# Designing a minibinder against a Vibrionaceae histone acetyltransferase

The target is a histone acetyltransferase from Vibrionaceae, possibly a single domain of it. The site combines aromatic and aliphatic side chains on strands and a helix with acidic residues in nearby loops.

Target sequence: MERTEEAIGFVIPYSLKKHRELIESDEVIYLSIFYDDKLSGFMILHQENDQVVEFRRIVISATGYGLGQLAIKAMEQYCFQYLDCSRVWLDVFESNLRGLHIYKKLGYKIFQNTRHNGVQLLMMEKKRSQFELG

Starting binder, a 74-residue helical design: MNIRTLRAHVAFNLKNAKRTKSIKMLKFYIEEHKDAAKFVKENYGDKLQDLLDDIYDDIKEMEKLLKKLEKEQQ

The two are predicted to dock like this:
């Protein structure tokens, strides 16, 4: 039961059958997260237009091994290289220190602040040019 | 699902299939491609024949990869 490099994880779209049955909007995209060949989470994207994707949600059922960061990197590849979008944005509460740390490490930059019930909600973005540099 | 997203799904699925060393996951990707071909036929008929042809070519490629991987791990 030894782990190998191929057991790290994969991000794939939900099957087209499942997408059609569960999703009302053509602009909402679900990505499944697999770790060690097991379904381990999902991400939700909203395609606002041909150039802009909102990264809405990530849910991971397994912890450790930096799975969240790997999943976000795979999501970026999907968005920038396959959807050919120019911008991915997200929001994160300032109090979500782990999320904020990960997004900053991956090169997301704050472009707007807002408040929600007295707590800062940071809006962050990454552009295709940033993804291609690095 | 719009056509742009459909093409992205198919291409990304193939990329994942080429990356994996897992027989289980490769079989999963092959089935996803077969489901995509079925989806295209059911919802677009011959309007996306180029995509349908590409999906069938991808399946042939993935089945060759599967055969190779099974031989290497047996």
């Amino acid at each position: 039961m030894e782990r190998t490099e191929e057991a790290i994880g994969f991000v794939i779209p939900y099957s087209l059958k499942k997408h059609r049955e569960l999703i009302e909007s053509d602009e909402v995209i679900y990505l499944s997260i697999f770790y060690d060949d097991k379904l381990s989470g999902f991400m939700i994207l909203h395609q606002e237009n041909d150039q802009v994707v909102e990264f809405r949600r990530i849910v991971i059922s397994a912890t450790g091994y930096g799975l969240g960061q790997l999943a976000i990197k795979a999501m970026e590849q999907y968005c920038f290289q396959y959807l050919d979008c120019s911008r991915v944005w997200l929001d994160v509460f300032e109090s979500n220190l782990r999320g904020l740390h990960i997004y900053k490490k991956l090169g997301y930059k704050i472009f707007q602040n807002t408040r929600h019930n007295g707590v800062q909600l940071l809006m962050m973005e990454k552009k295709r040019s940033q993804f291609e540099l690095g | 699902m719009n056509i742009r997203t459909l093409r992205a799904h198919v291409a990304f699925n193939l990329k994942n299939a080429k990356r994996t060393k897992s027989i289980k996951m490769l079989k999963f990707y092959i089935e996803e491609h077969k489901d995509a071909a079925k989806f295209v036929k059911e919802n677009y008929g011959d309007k996306l024949q180029d995509l349908l042809d590409d999906i069938y070519d991808d399946i042939k490629e993935m089945e060759k990869l599967l055969k190779k991987l099974e031989k290497e791990q047996q």

All structures and binding outcomes here come from computed models of the complex, not from measurement. Each candidate mutates the parent sequence, meaning the best binder so far.

## 1. A36Y

What does A36Y do in the binder's second helix?

Prediction: It is predicted to boost binding and joins the parent sequence. Alanine only grazes target Leu16, whereas tyrosine rests against target Tyr14 and hydrogen-bonds to the backbone of target Ile12. The hydroxyl-bearing ring probably bridges a gap that a methyl group cannot.

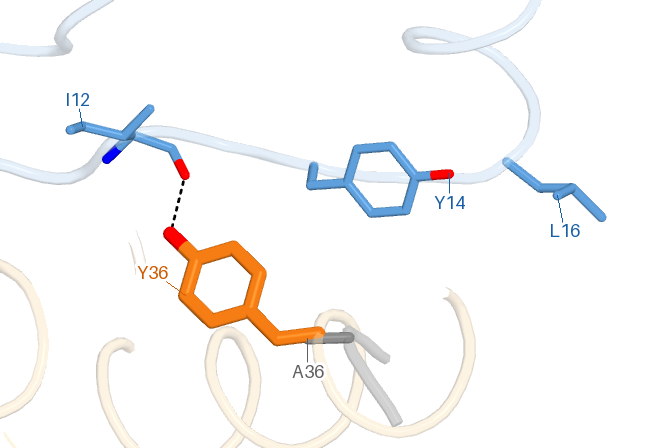
A36Y is shown with the old side chain gray, the new one orange, and target Ile12, Tyr14 and Leu16 blue. Here and below, any dashes link polar atoms that lie close in one sampled model; the text counts only contacts that most of the models share.

## 2. A8F

How does A8F fare in the first helix?

Prediction: The candidate is predicted to bind far more weakly. Alanine nestles against target Tyr78, Tyr82 and Leu83, and with phenylalanine no reliable complex emerges. The space is probably too tight for a ring.

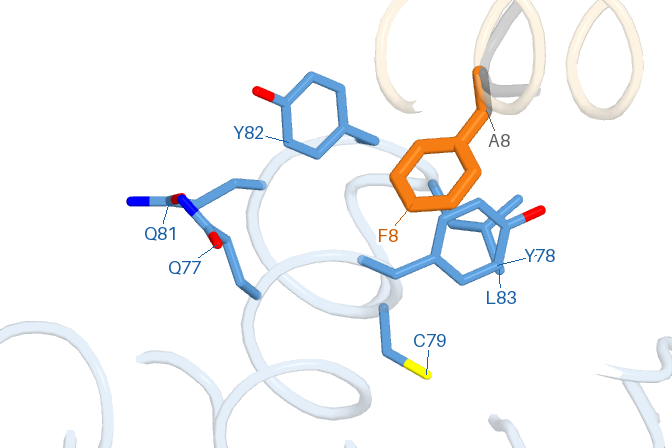
A8F is overlaid on the parent pose beside target Tyr78, Tyr82 and Leu83.

## 3. F12L and F28Y

What follows from F12L in the first helix and F28Y in the second?

Prediction: The pair is predicted to diminish binding sharply, leaving the binder's placement uncertain. In the parent, binder Phe12 contacts target Ile12, Leu31, Tyr78 and Tyr82, while binder Phe28 meets target Phe34. Leucine may underfill the first patch, though either mutation could be responsible.

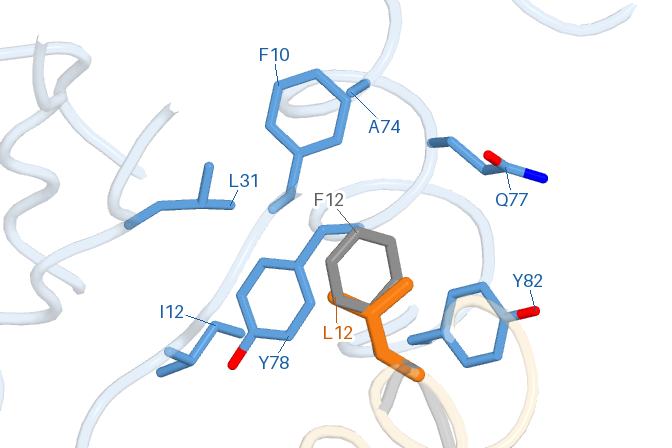
F12L is overlaid on the parent pose among target Ile12, Leu31, Tyr78 and Tyr82.

## 4. N16K

What is the effect of N16K in the first helix?

Prediction: Much weaker binding is expected, with no dependable pose. The parent's asparagine hydrogen-bonds to the backbone of target Phe10, and a longer, charged lysine probably cannot reproduce that geometry.

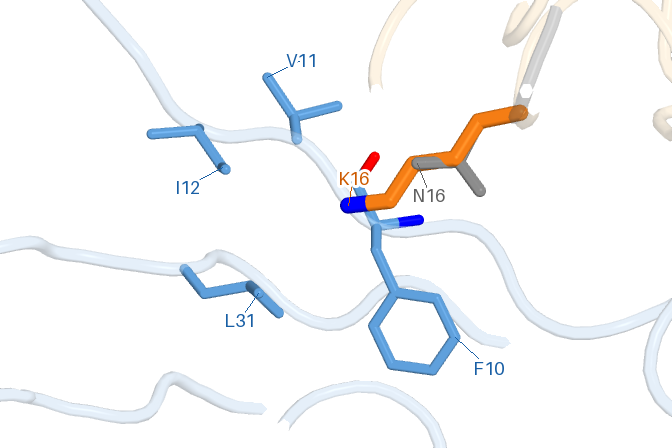
N16K is superimposed on the parent pose near target Phe10, Val11 and Ile12.

## 5. H9E and F12Y

How do H9E and F12Y act together in the first helix?

Prediction: They are predicted to diminish binding greatly, and the binder cannot be placed reliably. Binder His9 normally touches target Ile12 and Ile29 and hydrogen-bonds to target Tyr78. Burying a charge there, or a hydroxyl at binder position 12, may be costly.

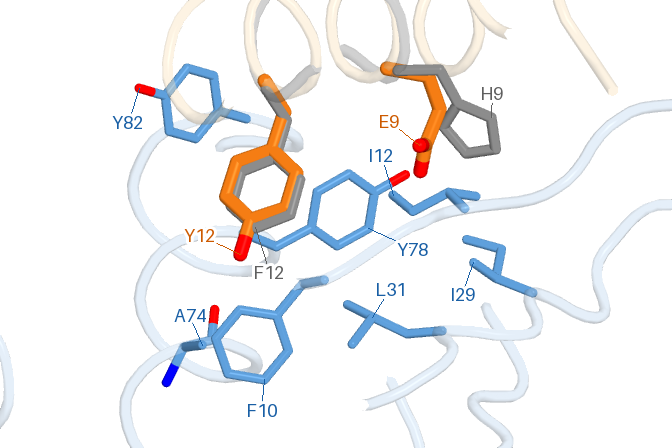
H9E and F12Y are overlaid on the parent pose near target Ile12, Ile29, Leu31 and Tyr78.

## 6. A11Q and K15L

What about A11Q with K15L, both in the first helix?

Prediction: This candidate is predicted to bind more weakly. Both positions still touch target Tyr82, but leucine cannot make lysine's hydrogen bond to target Gln77. Binder Arg19 and Lys24 also lose bonds to the target backbone, so reduced polar contact may explain the decline.

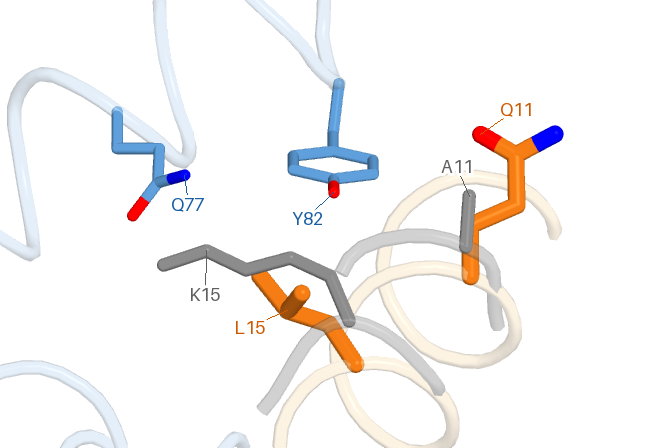
A11Q and K15L appear beside target Gln77 and Tyr82.

## 7. F12E

What does F12E do on its own?

Prediction: It is predicted to diminish binding severely, yielding no trustworthy complex. A carboxylate replaces the ring lying against target Ile12, Leu31, Tyr78 and Tyr82, a largely nonpolar patch that presumably cannot compensate for stripping water from a charge.

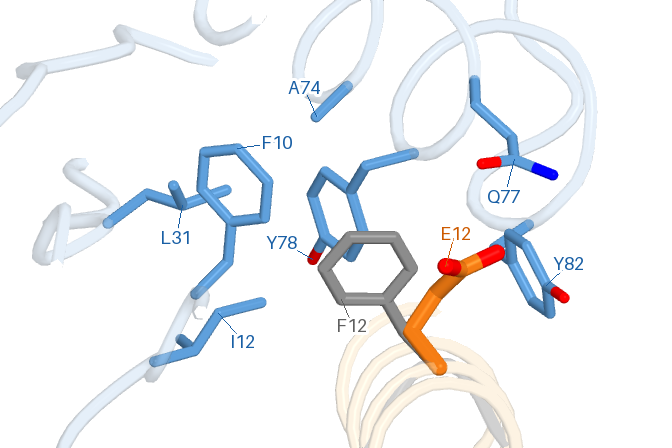
F12E is laid onto the parent pose among target Ile12, Leu31, Tyr78 and Tyr82.

## 8. F12V, S22K and E32I

How do F12V, S22K and E32I, spanning the first two helices and their connecting loop, affect binding?

Prediction: The candidate is predicted to bind much more weakly, with no settled pose. Valine shrinks the nonpolar contact surface of binder Phe12, lysine replaces a serine bonded to target Asp37, and isoleucine cannot keep glutamate's bond to the backbone of target Tyr14. Any of these could contribute.

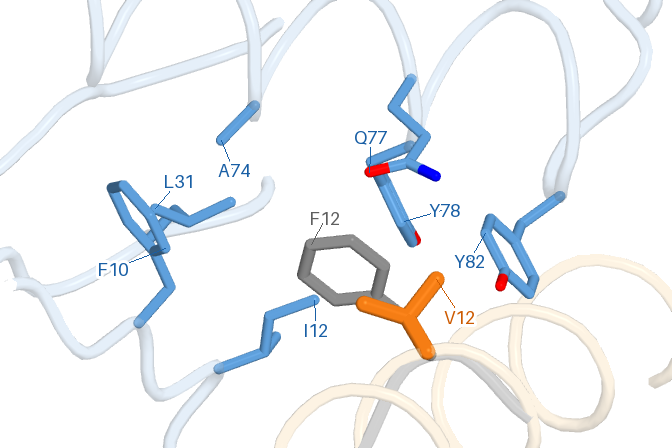
F12V is overlaid on the parent pose near target Ile12, Leu31, Tyr78 and Tyr82.

## 9. T5R and H33F

What comes of T5R in the first helix and H33F in the second?

Prediction: Together they are predicted to boost binding, and both enter the parent sequence. Arginine keeps threonine's hydrogen bond to target Gln47, adds one to the backbone of target Asp26, and lies along target Ile29 and Leu83. Binder Asn13 gains a bond to the backbone of target Ile12, although binder Arg4 and Ala8 lose some contacts. Binder position 33 makes no lasting contact either way, so arginine's reach is the likelier explanation, but it is not tested alone.

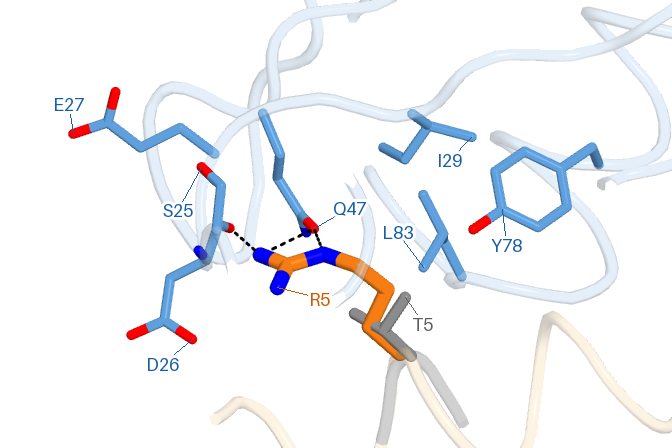
T5R is shown with target Asp26, Ile29, Gln47 and Leu83.

## 10. M25V and F39W

What happens with M25V and F39W in the second helix?

Prediction: Far weaker binding is predicted, and the docking becomes uncertain. Binder Met25 rests on target Phe34 and Asp37 in the parent, while binder Phe39 has no steady partner. Valine is shorter and less suited to helices, though tryptophan's bulk may also interfere.

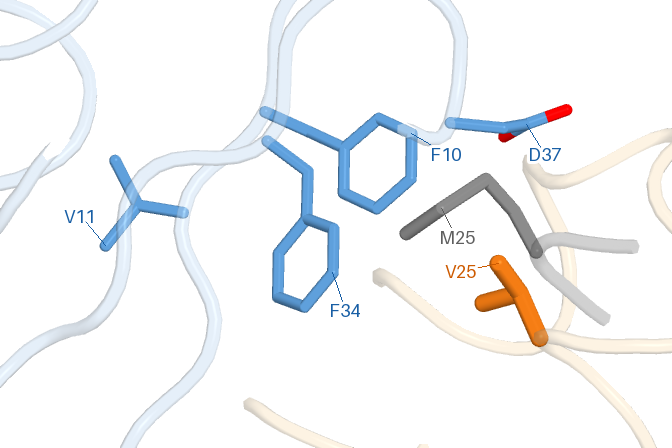
M25V appears near target Phe34 and Asp37.

## 11. F28Y and E32N

How does the second helix respond to F28Y and E32N?

Prediction: These mutations are predicted to diminish binding greatly. Tyrosine retains the contact with target Phe34. Asparagine, probably too short, loses glutamate's contact with target Pro13 and its bond to the backbone of target Tyr14. Binder Phe12 also slips from target Ile12 and Leu31, and neither mutation can be blamed alone.

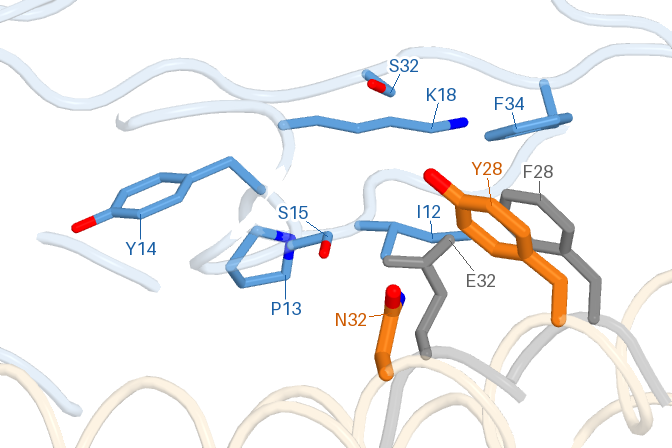
F28Y and E32N are shown with target Pro13, Tyr14 and Phe34.

## 12. K15Y, K34Y and F39Y

What do K15Y, K34Y and F39Y do across the first two helices?

Prediction: The candidate is predicted to bind far more weakly. Binder Tyr15 adds a hydrogen bond to target Gln77, and binder Tyr39 reaches target Leu16 and Arg20, while binder position 34 stays off the interface. However, the pose shifts, parting binder Arg5 from target Gln47 and Leu83, and binder His9 from target Ile12. These losses seem to outweigh the gains.

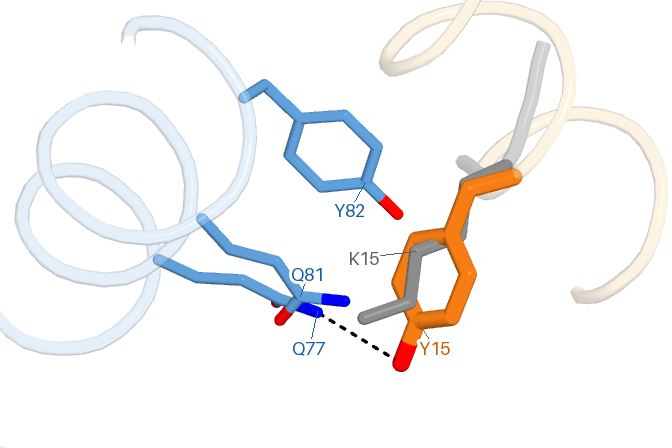
K15Y appears beside target Gln77, Gln81 and Tyr82.

## 13. H9K and K15Y

What results from pairing H9K with K15Y in the first helix?

Prediction: The combination is predicted to diminish binding. In a shifted pose, lysine meets target Pro13 and the backbone of target Tyr14, giving up histidine's contacts with target Ile12 and Tyr78. Binder Tyr15 only brushes target Gln77 and Tyr82. Histidine's compact ring may help keep the helix seated.

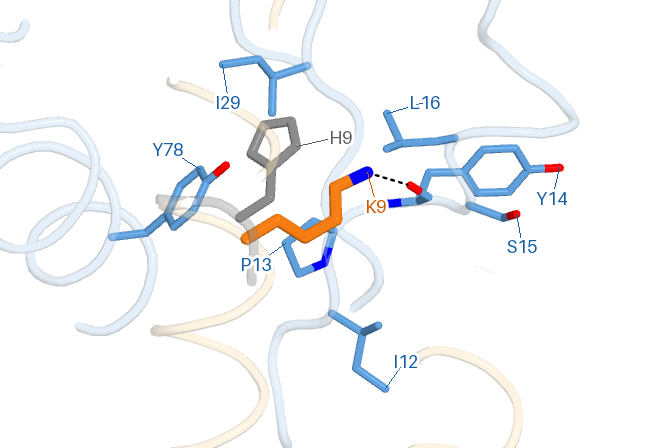
H9K is shown with target Ile12, Pro13, Tyr14 and Tyr78.

## 14. K15Y, F39Y and K67E

How do K15Y and F39Y fare alongside K67E in the third helix?

Prediction: This candidate is predicted to bind more tightly and becomes the parent sequence. Binder Tyr15 covers target Gln77 as well as Tyr82, binder Tyr39 gains contact with target Tyr14, and binder Ala8 regains target Tyr78. Broader aromatic packing may help. Yet candidate 12 differs only at binder positions 34 and 67, neither in steady contact with the target, so direct contacts there do not explain the contrast.

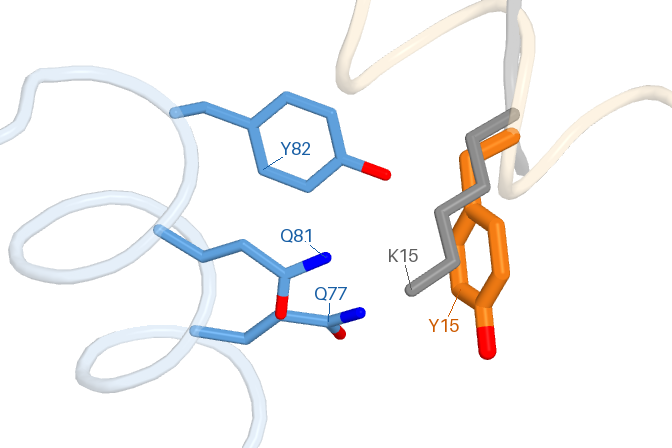
K15Y is drawn with target Gln77, Gln81 and Tyr82.

## 15. D35Q and Y39F

What is the effect of D35Q and Y39F in the second helix?

Prediction: Weaker binding is predicted. Both parent residues lean on target Tyr14. Phenylalanine still does, but glutamine scarcely touches it. The loosened contact or the missing hydroxyl could be the cause.

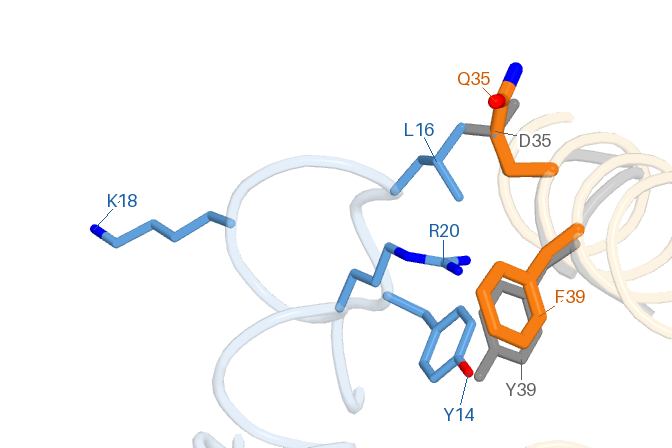
D35Q and Y39F appear near target Tyr14 and Leu16.

## 16. M1K, R4L and D35L

What follows from M1K and R4L near the amino terminus, plus D35L?

Prediction: They are predicted to diminish binding steeply, leaving no credible pose. Binder Arg4 forms a salt bridge with target Asp50 and bonds to the backbone of target Leu83 and Asp84, which leucine's side chain cannot do. Changing binder Met1, whose backbone bonds to target Asp26, or binder Asp35, beside target Tyr14, may also matter.

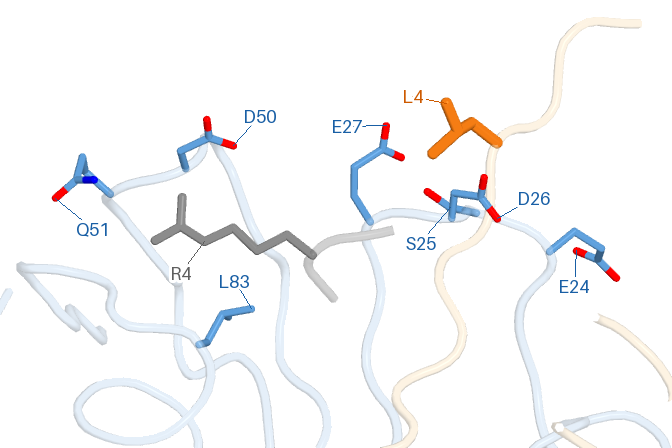
R4L is overlaid on the parent pose near target Asp26, Asp50 and Leu83.

## 17. K24R, M25Q and E32M

How do K24R, M25Q and E32M play out in the second helix?

Prediction: The candidate is predicted to bind much more weakly, and its placement is unresolved. In the parent, binder Lys24 and Met25 touch target Asp37, with the methionine also on target Phe34. Glutamine may suit that ring poorly, and E32M removes the carboxylate that bonds to the backbone of target Tyr14.

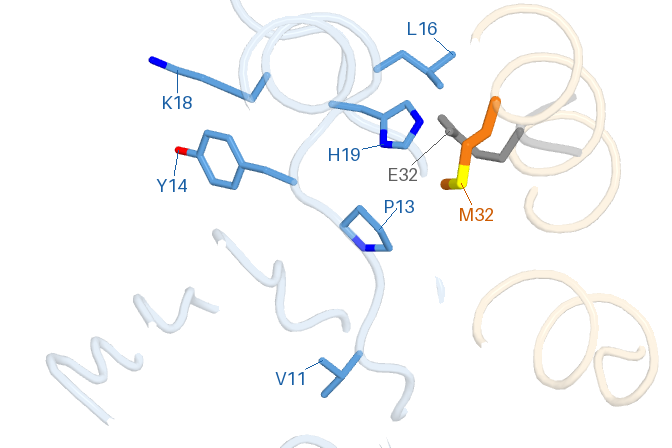
E32M is shown with target Val11, Pro13 and Tyr14.

## The resulting design

Candidate 14 is the best overall and is predicted to bind far more tightly than the starting binder. It carries T5R, K15Y, H33F, A36Y, F39Y and K67E.

Final sequence: MNIRRLRAHVAFNLYNAKRTKSIKMLKFYIEEFKDYAKYVKENYGDKLQDLLDDIYDDIKEMEKLLEKLEKEQQ

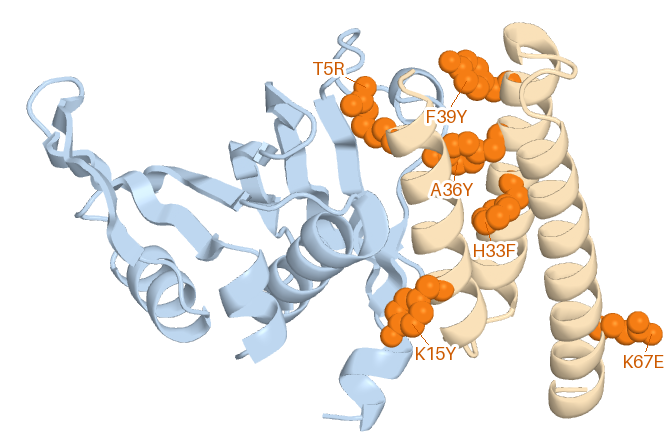
The final complex shows the target in pale blue, the binder in pale orange, and side chains changed from the start as orange spheres.

## What does this target want from a binder?

On the binder's first helix, the predictions favor a small Ala8, a hydrogen-bonding His9 and a nonpolar, aromatic Phe12 against the patch around target Tyr78 and Tyr82. Binder Arg4 and Arg5 supply long hydrogen-bond donors toward target Asp50, Asp26 and Gln47, while binder Tyr15 lies over target Gln77 and Tyr82.

On the second helix, they favor Tyr36, the only gain traced to a single mutation, with Glu32, Asp35 and Tyr39 joining it around target Tyr14. Nonpolar binder Met25 and Phe28 cover target Phe34.

The predictions disfavor bulk at binder position 8, glutamate at 12 and lysine at 16. Every candidate replacing binder His9, Phe12, Met25 or Glu32 is also predicted to bind more weakly, though mostly with other mutations present. New contacts appear to be a poor trade when they shift the binder off its existing anchors.